Q: What is the target, and where does the binder sit?

A: It is an HTH cro/C1-type domain-containing protein from Alicyclobacillaceae. The binder, an antibody Fv, covers several helices and adjoining loops. Every structure and binding outcome here is a computed prediction rather than an assay result.

Q: The target sequence is: MSDLQKYLEKRLENHEFRKAWEESRLEHEVARQLIQLRMKSGLTQEQLAEKVHTKQSEIARIENGKQNISIDKLKKIAEAMGGTVDIQITSVPECQKQ

The starting binder is: VH: EVQLVESGGGLVKPGGSLRLSCAASGYTFTDYSIHWVRQAPGKGLEWIGYIYPLNDYTHYNEKFKTRFTISVDKAKNSAYLQMNSLRAEDTAVYYCTRNLFPTNALAYWGQGTLVTVSS VL: DIQMTQSPSSLSASVGDRVTITCRASEDIDDILAWYQQKPGKVPKLLIYDASILETGVPSRFSGTGSGTDYTLTISSLQPEDVATYFCQQYLETPFTFGQGTKLEIK

Predicted complex (target, then binder):
């Protein structure tokens, strides 16, 4: 459907990527949401990098899921695109813990 | 079907100018970047630069920045490569390409147009 | 600028052979690399992006592996229609540089 959805579906067909995705699901979900926000903002990776005063390569690495992103940087990137960051940390029910 | 069709190539003397056109169809023109890539005869590929038609943002390989200009006409779904001060080393097939969102991988290629710079 | 170096520059192989082509980046590019195929007299075609993801319509005998600075394109069983020049390209940072190409021929 959307180009972002097609991109993610193709990446998940790769067995090695899918395994890494399951192991680092939060990092990839952040990447997905940042890509979606950039698409809505009508910015290239370079334009976004300029707005946040960083290199295009940093944006590329974050969107490819290859780089941990600090909370401060995540906020700056989201705000540059007119977004906000809300984080929810919840307890896991005792019966699901391992 | 995504299609990119280049035109405007030909023979030009050193020091001359030429404008290449890239007609795009089969997709929303403003949603993707258009990249120009060239290939000298029997040689490899060289990235020239791109334009994002939504807002006319451009980025050039520094090698070409002073002589080449990329532009678009959104009403015609077309991109252009203006080449000035041409040299013999600019002889190549010139391709327009479209990225594979969200990456800058180049998923769609035109058939190319030949530019020959010779006395 | 990030330099991309391919090896070998050319090779010949027989139908059915496993073929490998390597690409080395001058710095870590974190899998932000594509492979292209250019058959004789044709335009380049994207085969693989993000180092390992096959583009739609590309035969499964093609695969990409590697990390960091070293990447490999593999054809598991060479077919006659695979005669082409293969290029890698990094798109981590501008200019988005290509390797010099590897010409593959059938013996």
């Amino acid at each position: 459907m959307s180009d972002l959805q097609k991109y993610l579906e193709k990446r998940l067909e790769n067995h090695e990527f899918r395994k890494a995705w399951e192991e680092s699901r939060l990092e990839h979900e952040v990447a997905r949401q940042l890509i979606q926000l950039r698409m809505k903002s009508g910015l290239t990776q370079e334009q976004l990098a300029e707005k946040v005063h960083t290199k295009q390569s940093e944006i590329a690495r974050i969107e490819n899921g290859k780089q941990n992103i600090s909370i401060d940087k995540l906020k700056k990137i989201a705000e540059a695109m007119g977004g906000t960051v809300d984080i929810q940390i919840t307890s896991v029910p005792e019966c699901q813990k391992q | 079907e995504v299609q990119l069709v280049e035109s405007g190539g030909g023979l030009v003397k050193p020091g001359g100018s030429l404008r290449l056109s890239c007609a795009a169809s089969g997709y929303t023109f403003t949603d993707y970047s258009i990249h120009w890539v060239r290939q000298a005869p029997g040689k490899g590929l060289e990235w020239i630069g791109y334009i994002y038609p939504l807002n006319d943002y451009t980025h050039y390989n520094e090698k070409f920045k002073t002589r080449f200009t990329i532009s678009v006409d959104k009403a015609k779904n077309s991109a252009y490569l203006q080449m000035n001060s041409l040299r013999a080393e600019d002889t190549a097939v010139y391709y327009c390409t479209r990225n594979l969102f969200p990456t800058n991988a180049l998923a769609y290629w035109g058939q190319g147009t030949l530019v020959t710079v010779s006395s | 600028d990030i330099q991309m170096t391919q090896s070998p520059s050319s090779l010949s192989a027989s139908v059915g052979d496993r073929v490998t082509i390597t690409c080395r980046a001058s710095e870590d590019i974190d899998d932000i690399l594509a492979w292209y195929q250019q058959k004789p007299g044709k335009v380049p075609k994207l085969l693989i992006y993000d180092a390992s993801i096959l583009e739609t319509g590309v035969p499964s005998r093609f695969s990409g592996t590697g990390s960091g600075t070293d990447y490999t394109l593999t054809i598991s069983s060479l077919q006659p229609e695979d005669v082409a020049t293969y290029f890698c390209q990094q798109y981590l940072e501008t200019p988005f540089t290509f390797g010099q190409g590897t010409k593959l021929e059938i013996k």

How are residues named?

A: H: marks the heavy chain and L: the light, each numbered sequentially. Residues without a prefix belong to the target.

Q: Tell me plainly whether H:L54R helps or harms binding.

A: Neither, by prediction. Arginine rests against Gly42 as leucine does, gaining no partner for its charge. The starting sequence remains the working design.

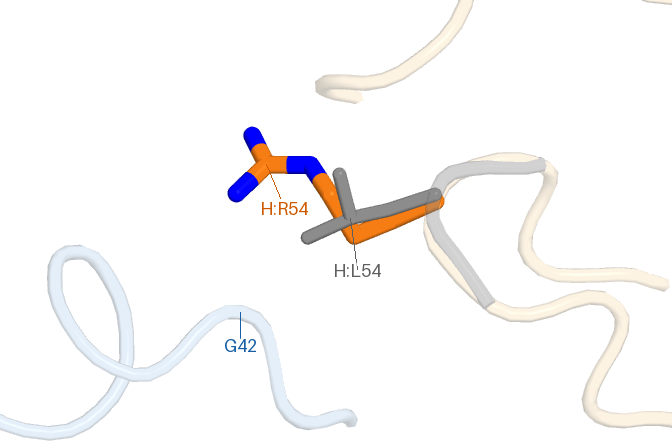
H:L54R beside Gly42, with the old side chain gray, the new one orange and target residues blue. The close-ups each come from a single predicted structure, whose polar contacts are dashed; the text counts only contacts that most of the models share.

Q: Do H:N55R and H:P102R together make the binder stick better?

A: No, predicted binding is far worse. H:Asn55 hydrogen-bonds to Gln47 and the Gly42 backbone, while H:Pro102 lies against Tyr7 and Ile35. The variant cannot be placed reliably, so the new contacts are unknown and neither mutation can be singled out.

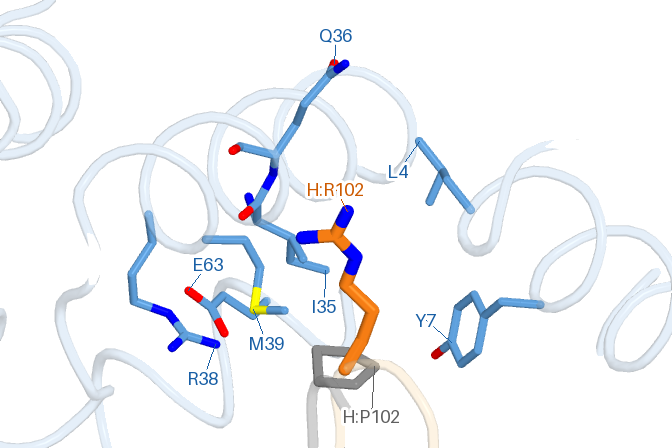
H:P102R with Leu4, Tyr7, Ile35, Arg38 and Met39.

Q: True or false: the H:Y57K variant binds less tightly than the working design.

A: True, it is predicted to bind far less tightly. The tyrosine in CDR-H2 lies across Glu46, Gln47 and Glu50, hydrogen-bonding to the last. Lysine might seem suited to glutamates, but yields no dependable model. The ring's broad contact probably matters more than opposite charge.

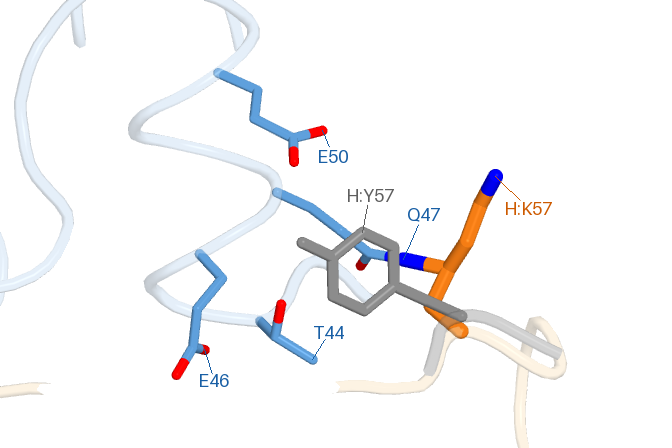
H:Y57K with Thr44, Glu46, Gln47 and Glu50.

Q: Say what H:S33E with L:I32F does to the interaction.

A: Nothing notable in the prediction, and neither is kept. Glutamate just grazes Thr44, where serine has no steady contact, and phenylalanine meets Ala60, Arg61 and Asn64 as isoleucine does. H:Arg98 gains a salt bridge to Asp3, perhaps offset by lost hydrogen bonds to Glu46 and Asn64.

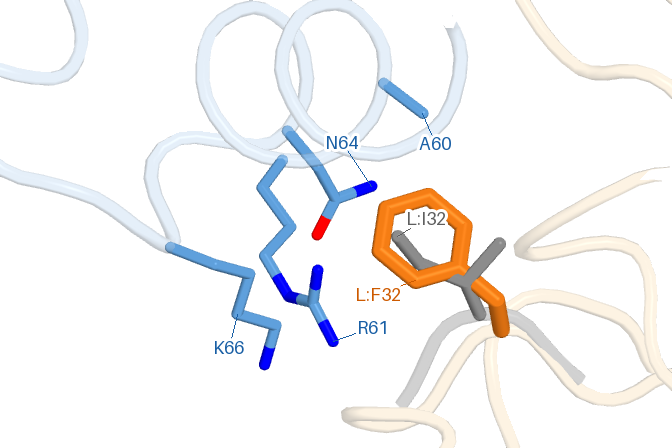
L:I32F with Ala60, Arg61, Asn64 and Lys66.

Q: Would the H:Y50I variant be a stronger or weaker candidate?

A: Far weaker, the prediction suggests. The tyrosine presses on Thr44 and hydrogen-bonds to it and Glu46. Isoleucine is shorter and lacks a hydroxyl, which may explain why no convincing arrangement of the complex emerges.

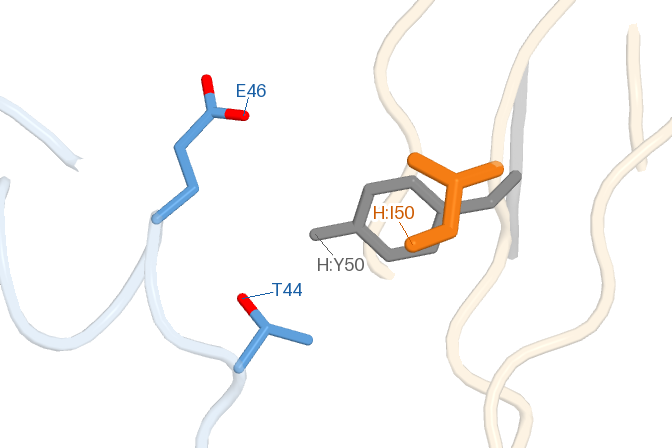
H:Y50I with Thr44 and Glu46.

Q: Does H:Y32H with H:S33E help or harm?

A: It helps predicted binding, and both enter the working design. In CDR-H1, histidine stays against Asp3, though without tyrosine's hydrogen bond, and glutamate now settles on Thr44. H:Arg98 forms a salt bridge with Asp3, and H:Asn104 hydrogen-bonds to Gln45. The smaller ring may let neighbours fit better, but neither mutation is tested alone.

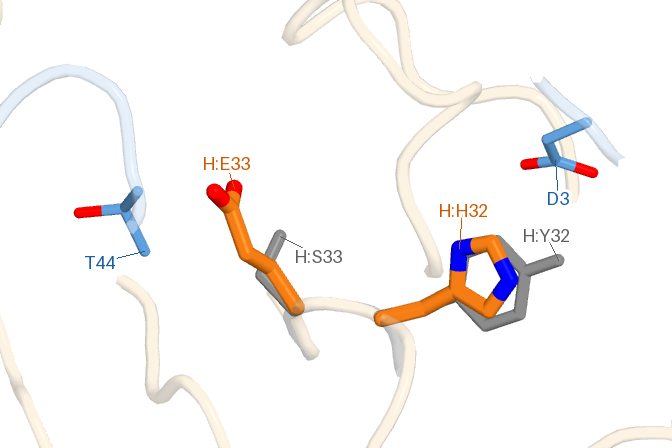
H:Y32H and H:S33E with Asp3 and Thr44.

Q: Does L:I32F by itself make this design stick better?

A: No, predicted binding stays roughly level, so it is set aside. The ring covers the same Ala60, Arg61 and Asn64 as isoleucine. H:Pro102 gains contact with Leu4, but backbone hydrogen bonds to Arg38 and Asn64 disappear.

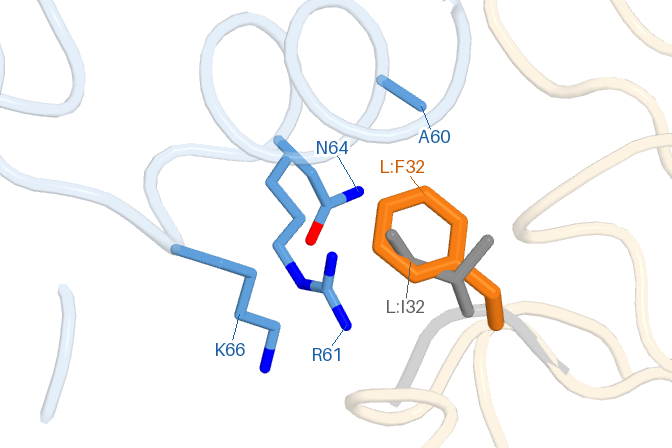
L:I32F with Ala60, Arg61, Asn64 and Lys66.

Q: True or false: L:D31R with L:I32F makes it bind less tightly.

A: False; it is predicted to bind more tightly, and both are carried forward. In CDR-L1, phenylalanine extends its contact to Lys66, while L:Thr94 gains a backbone hydrogen bond to Gln56. Since L:I32F alone is neutral, arginine seems to contribute, perhaps only alongside the ring. Its own contacts do not explain why: aspartate's salt bridge to Lys66 gives way to neighbouring positive charges.

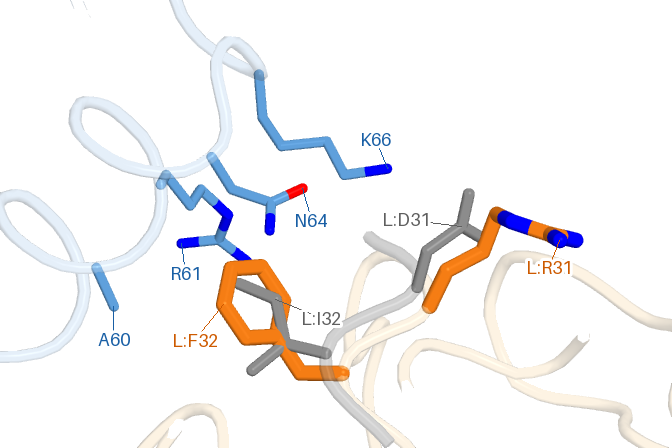
L:I32F and L:D31R with Ala60, Arg61, Asn64 and Lys66.

Q: What does H:F101I with L:D50F do to the interaction?

A: It loosens the modelled interaction. H:Phe101 in CDR-H3 spans Asp3, Leu4, Ile35 and Met39, whereas isoleucine misses Leu4 and Ile35. L:Phe50 rests on Arg11 and Asn64 but gives up aspartate's salt bridge to Arg11 and hydrogen bond to Tyr7. Either mutation could be responsible.

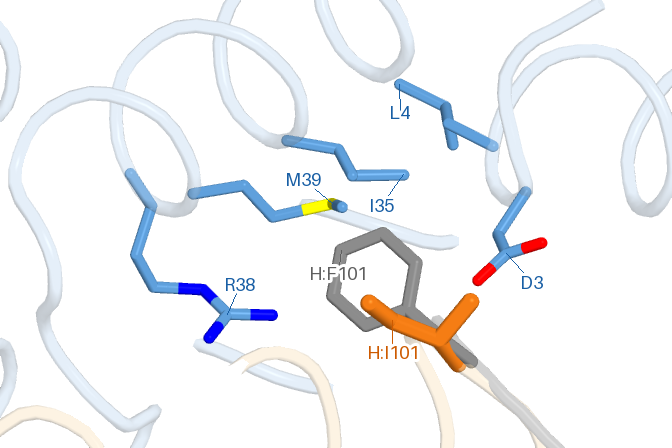
H:F101I with Asp3, Leu4, Ile35, Arg38 and Met39.

Q: Would H:P102L with L:T56L give a stronger or weaker candidate?

A: Much weaker, as computed. Proline nestles against Leu4, Tyr7 and Ile35, but leucine retains only Leu4. L:Leu56 meets Lys10 and Arg11, where threonine merely brushes Lys10. Proline's compact, rigid ring may shape CDR-H3 for this surface, though the pairing leaves that unproven.

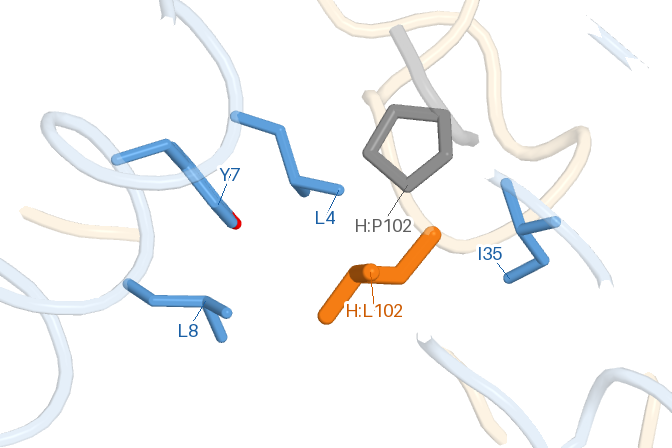
H:P102L with Leu4, Tyr7, Leu8 and Ile35.

Q: Does H:F101L help or harm?

A: It harms predicted binding greatly. Leucine holds on to Met39 but loses Asp3, Leu4 and Ile35. This mutation stands alone, so being hydrophobic is evidently not enough here: the patch seems to need the breadth of an aromatic ring.

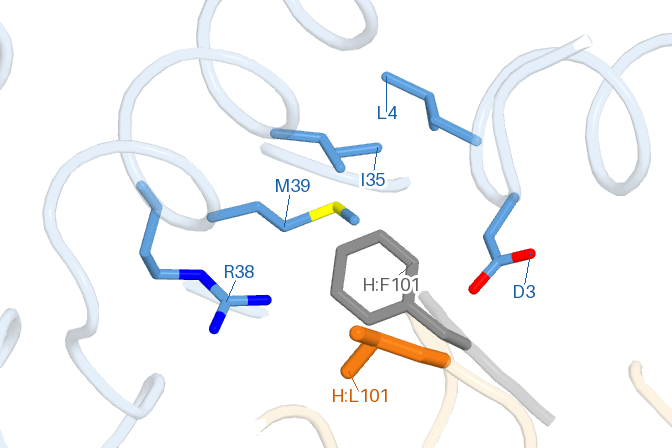
H:F101L with Asp3, Leu4, Ile35, Arg38 and Met39.

Q: Does L:D50W make the binder stick better?

A: Yes, it improves predicted binding and joins the working design. This CDR-L2 position gives up its salt bridge to Arg11, but tryptophan lies against Arg11 and Asn64 and still hydrogen-bonds to Tyr7. Its indole offers a broad face plus a hydrogen-bond donor, which phenylalanine lacks, and that probably suits this spot. Elsewhere, L:Thr94 gains a hydrogen bond to Glu46, and L:Arg31 no longer sits near Lys66.

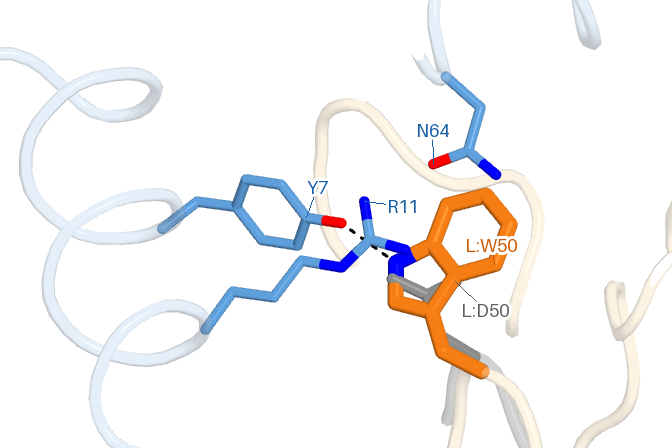
L:D50W with Tyr7, Arg11 and Asn64.

Q: True or false: H:N55R with L:Y49R makes it bind less tightly.

A: True, far less tightly by prediction. H:Arg55 hydrogen-bonds to the backbone of Ser41 and Gly42 but loses asparagine's bond to Gln47. The framework residue L:Arg49 only skims Tyr7 and Lys10, as tyrosine does, and CDR-H3 loses touch with Leu4. Both trials containing H:N55R fare badly, but neither isolates it.

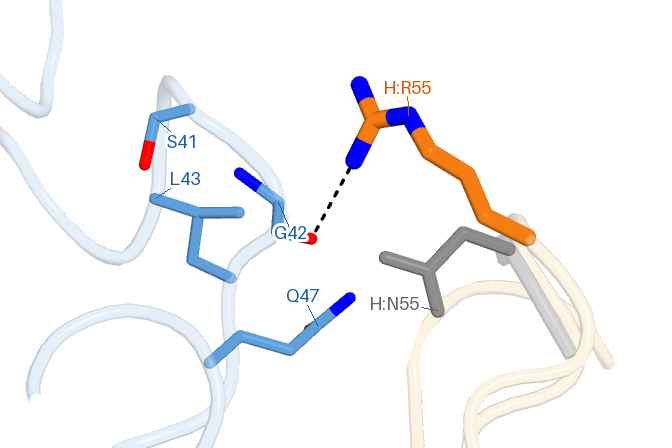
H:N55R with Ser41, Gly42, Leu43 and Gln47.

Q: What does H:F101V with H:N104T do to the interaction?

A: The predicted interaction loosens. Valine touches Leu4 and Tyr7, abandoning phenylalanine's contacts with Asp3, Ile35 and Met39. Threonine meets Tyr7 instead of hydrogen-bonding to Gln45 as asparagine does. This fits a need for the ring, although the two effects cannot be separated.

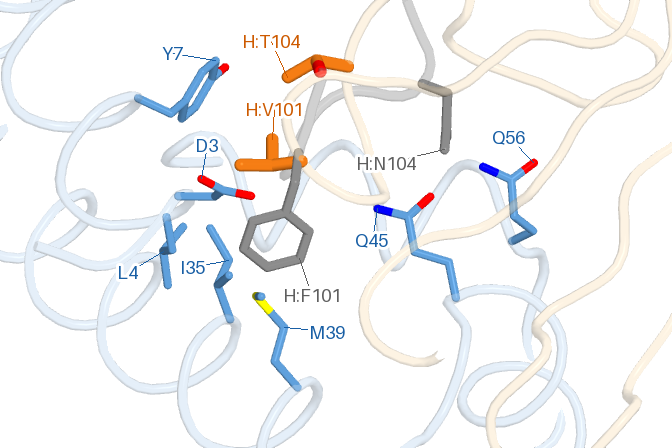
H:F101V and H:N104T with Leu4, Tyr7, Ile35, Met39 and Gln45.

Q: Would H:L54R with H:N104S give a stronger or weaker candidate?

A: Weaker, the model suggests. Arginine keeps leucine's contact with Gly42 and adds a hydrogen bond to the Met39 backbone. Serine loses the bond to Gln45 and finds no stable partner. H:L54R is neutral in the starting design, so the shortened side chain at H:104 is the likelier cause.

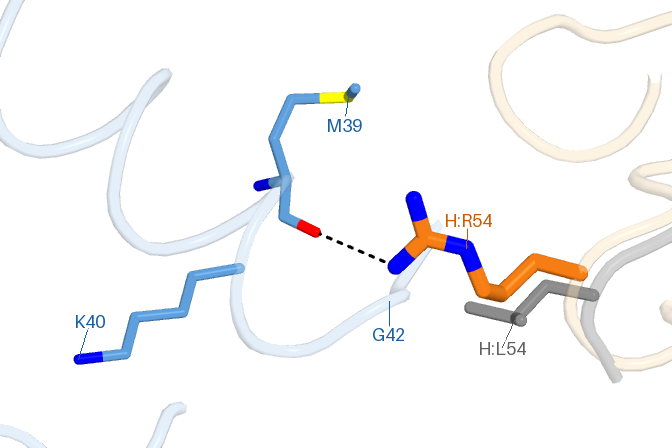
H:L54R with Met39, Lys40 and Gly42.

Q: Which design is best overall?

A: The one carrying H:Y32H, H:S33E, L:D31R, L:I32F and L:D50W. It is predicted to bind far better than the start, with a confidently modelled interface.

Its sequence is: VH: EVQLVESGGGLVKPGGSLRLSCAASGYTFTDHEIHWVRQAPGKGLEWIGYIYPLNDYTHYNEKFKTRFTISVDKAKNSAYLQMNSLRAEDTAVYYCTRNLFPTNALAYWGQGTLVTVSS VL: DIQMTQSPSSLSASVGDRVTITCRASEDIDRFLAWYQQKPGKVPKLLIYWASILETGVPSRFSGTGSGTDYTLTISSLQPEDVATYFCQQYLETPFTFGQGTKLEIK

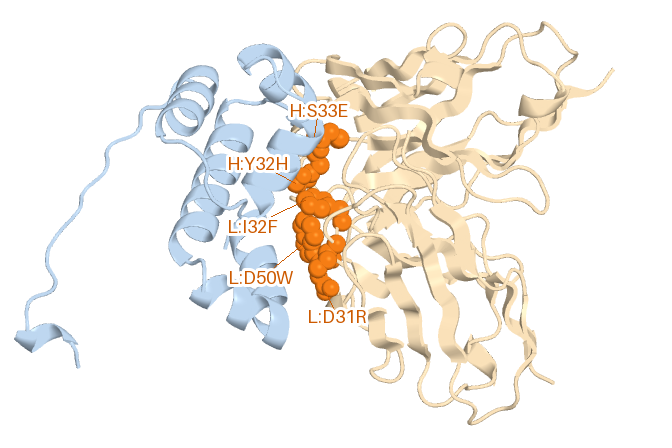
The whole final complex, with the target pale blue, the binder pale orange and side chains that differ from the start as orange spheres.

Q: What does this target want from a binder?

A: The predictions favor aromatic rings, with hydrogen-bonding groups where the surface is polar. H:Phe101 covers Leu4, Ile35 and Met39, with compact H:Pro102 beside it. H:Tyr50 and H:Tyr57 engage the stretch from Thr44 to Glu50, and L:Trp50 lies on Arg11 while bonding to Tyr7. The asparagines at H:55 and H:104 seem worth keeping for their bonds to Gln47 and Gln45. H:His32 with H:Glu33, and L:Arg31 with L:Phe32, are supported as pairs.

The predictions argue against smaller aliphatic residues at H:50 or H:101, lysine at H:57 and, less certainly, replacing H:Pro102. Charge matching alone is a poor guide, since predicted binding twice improves as salt bridges are given up.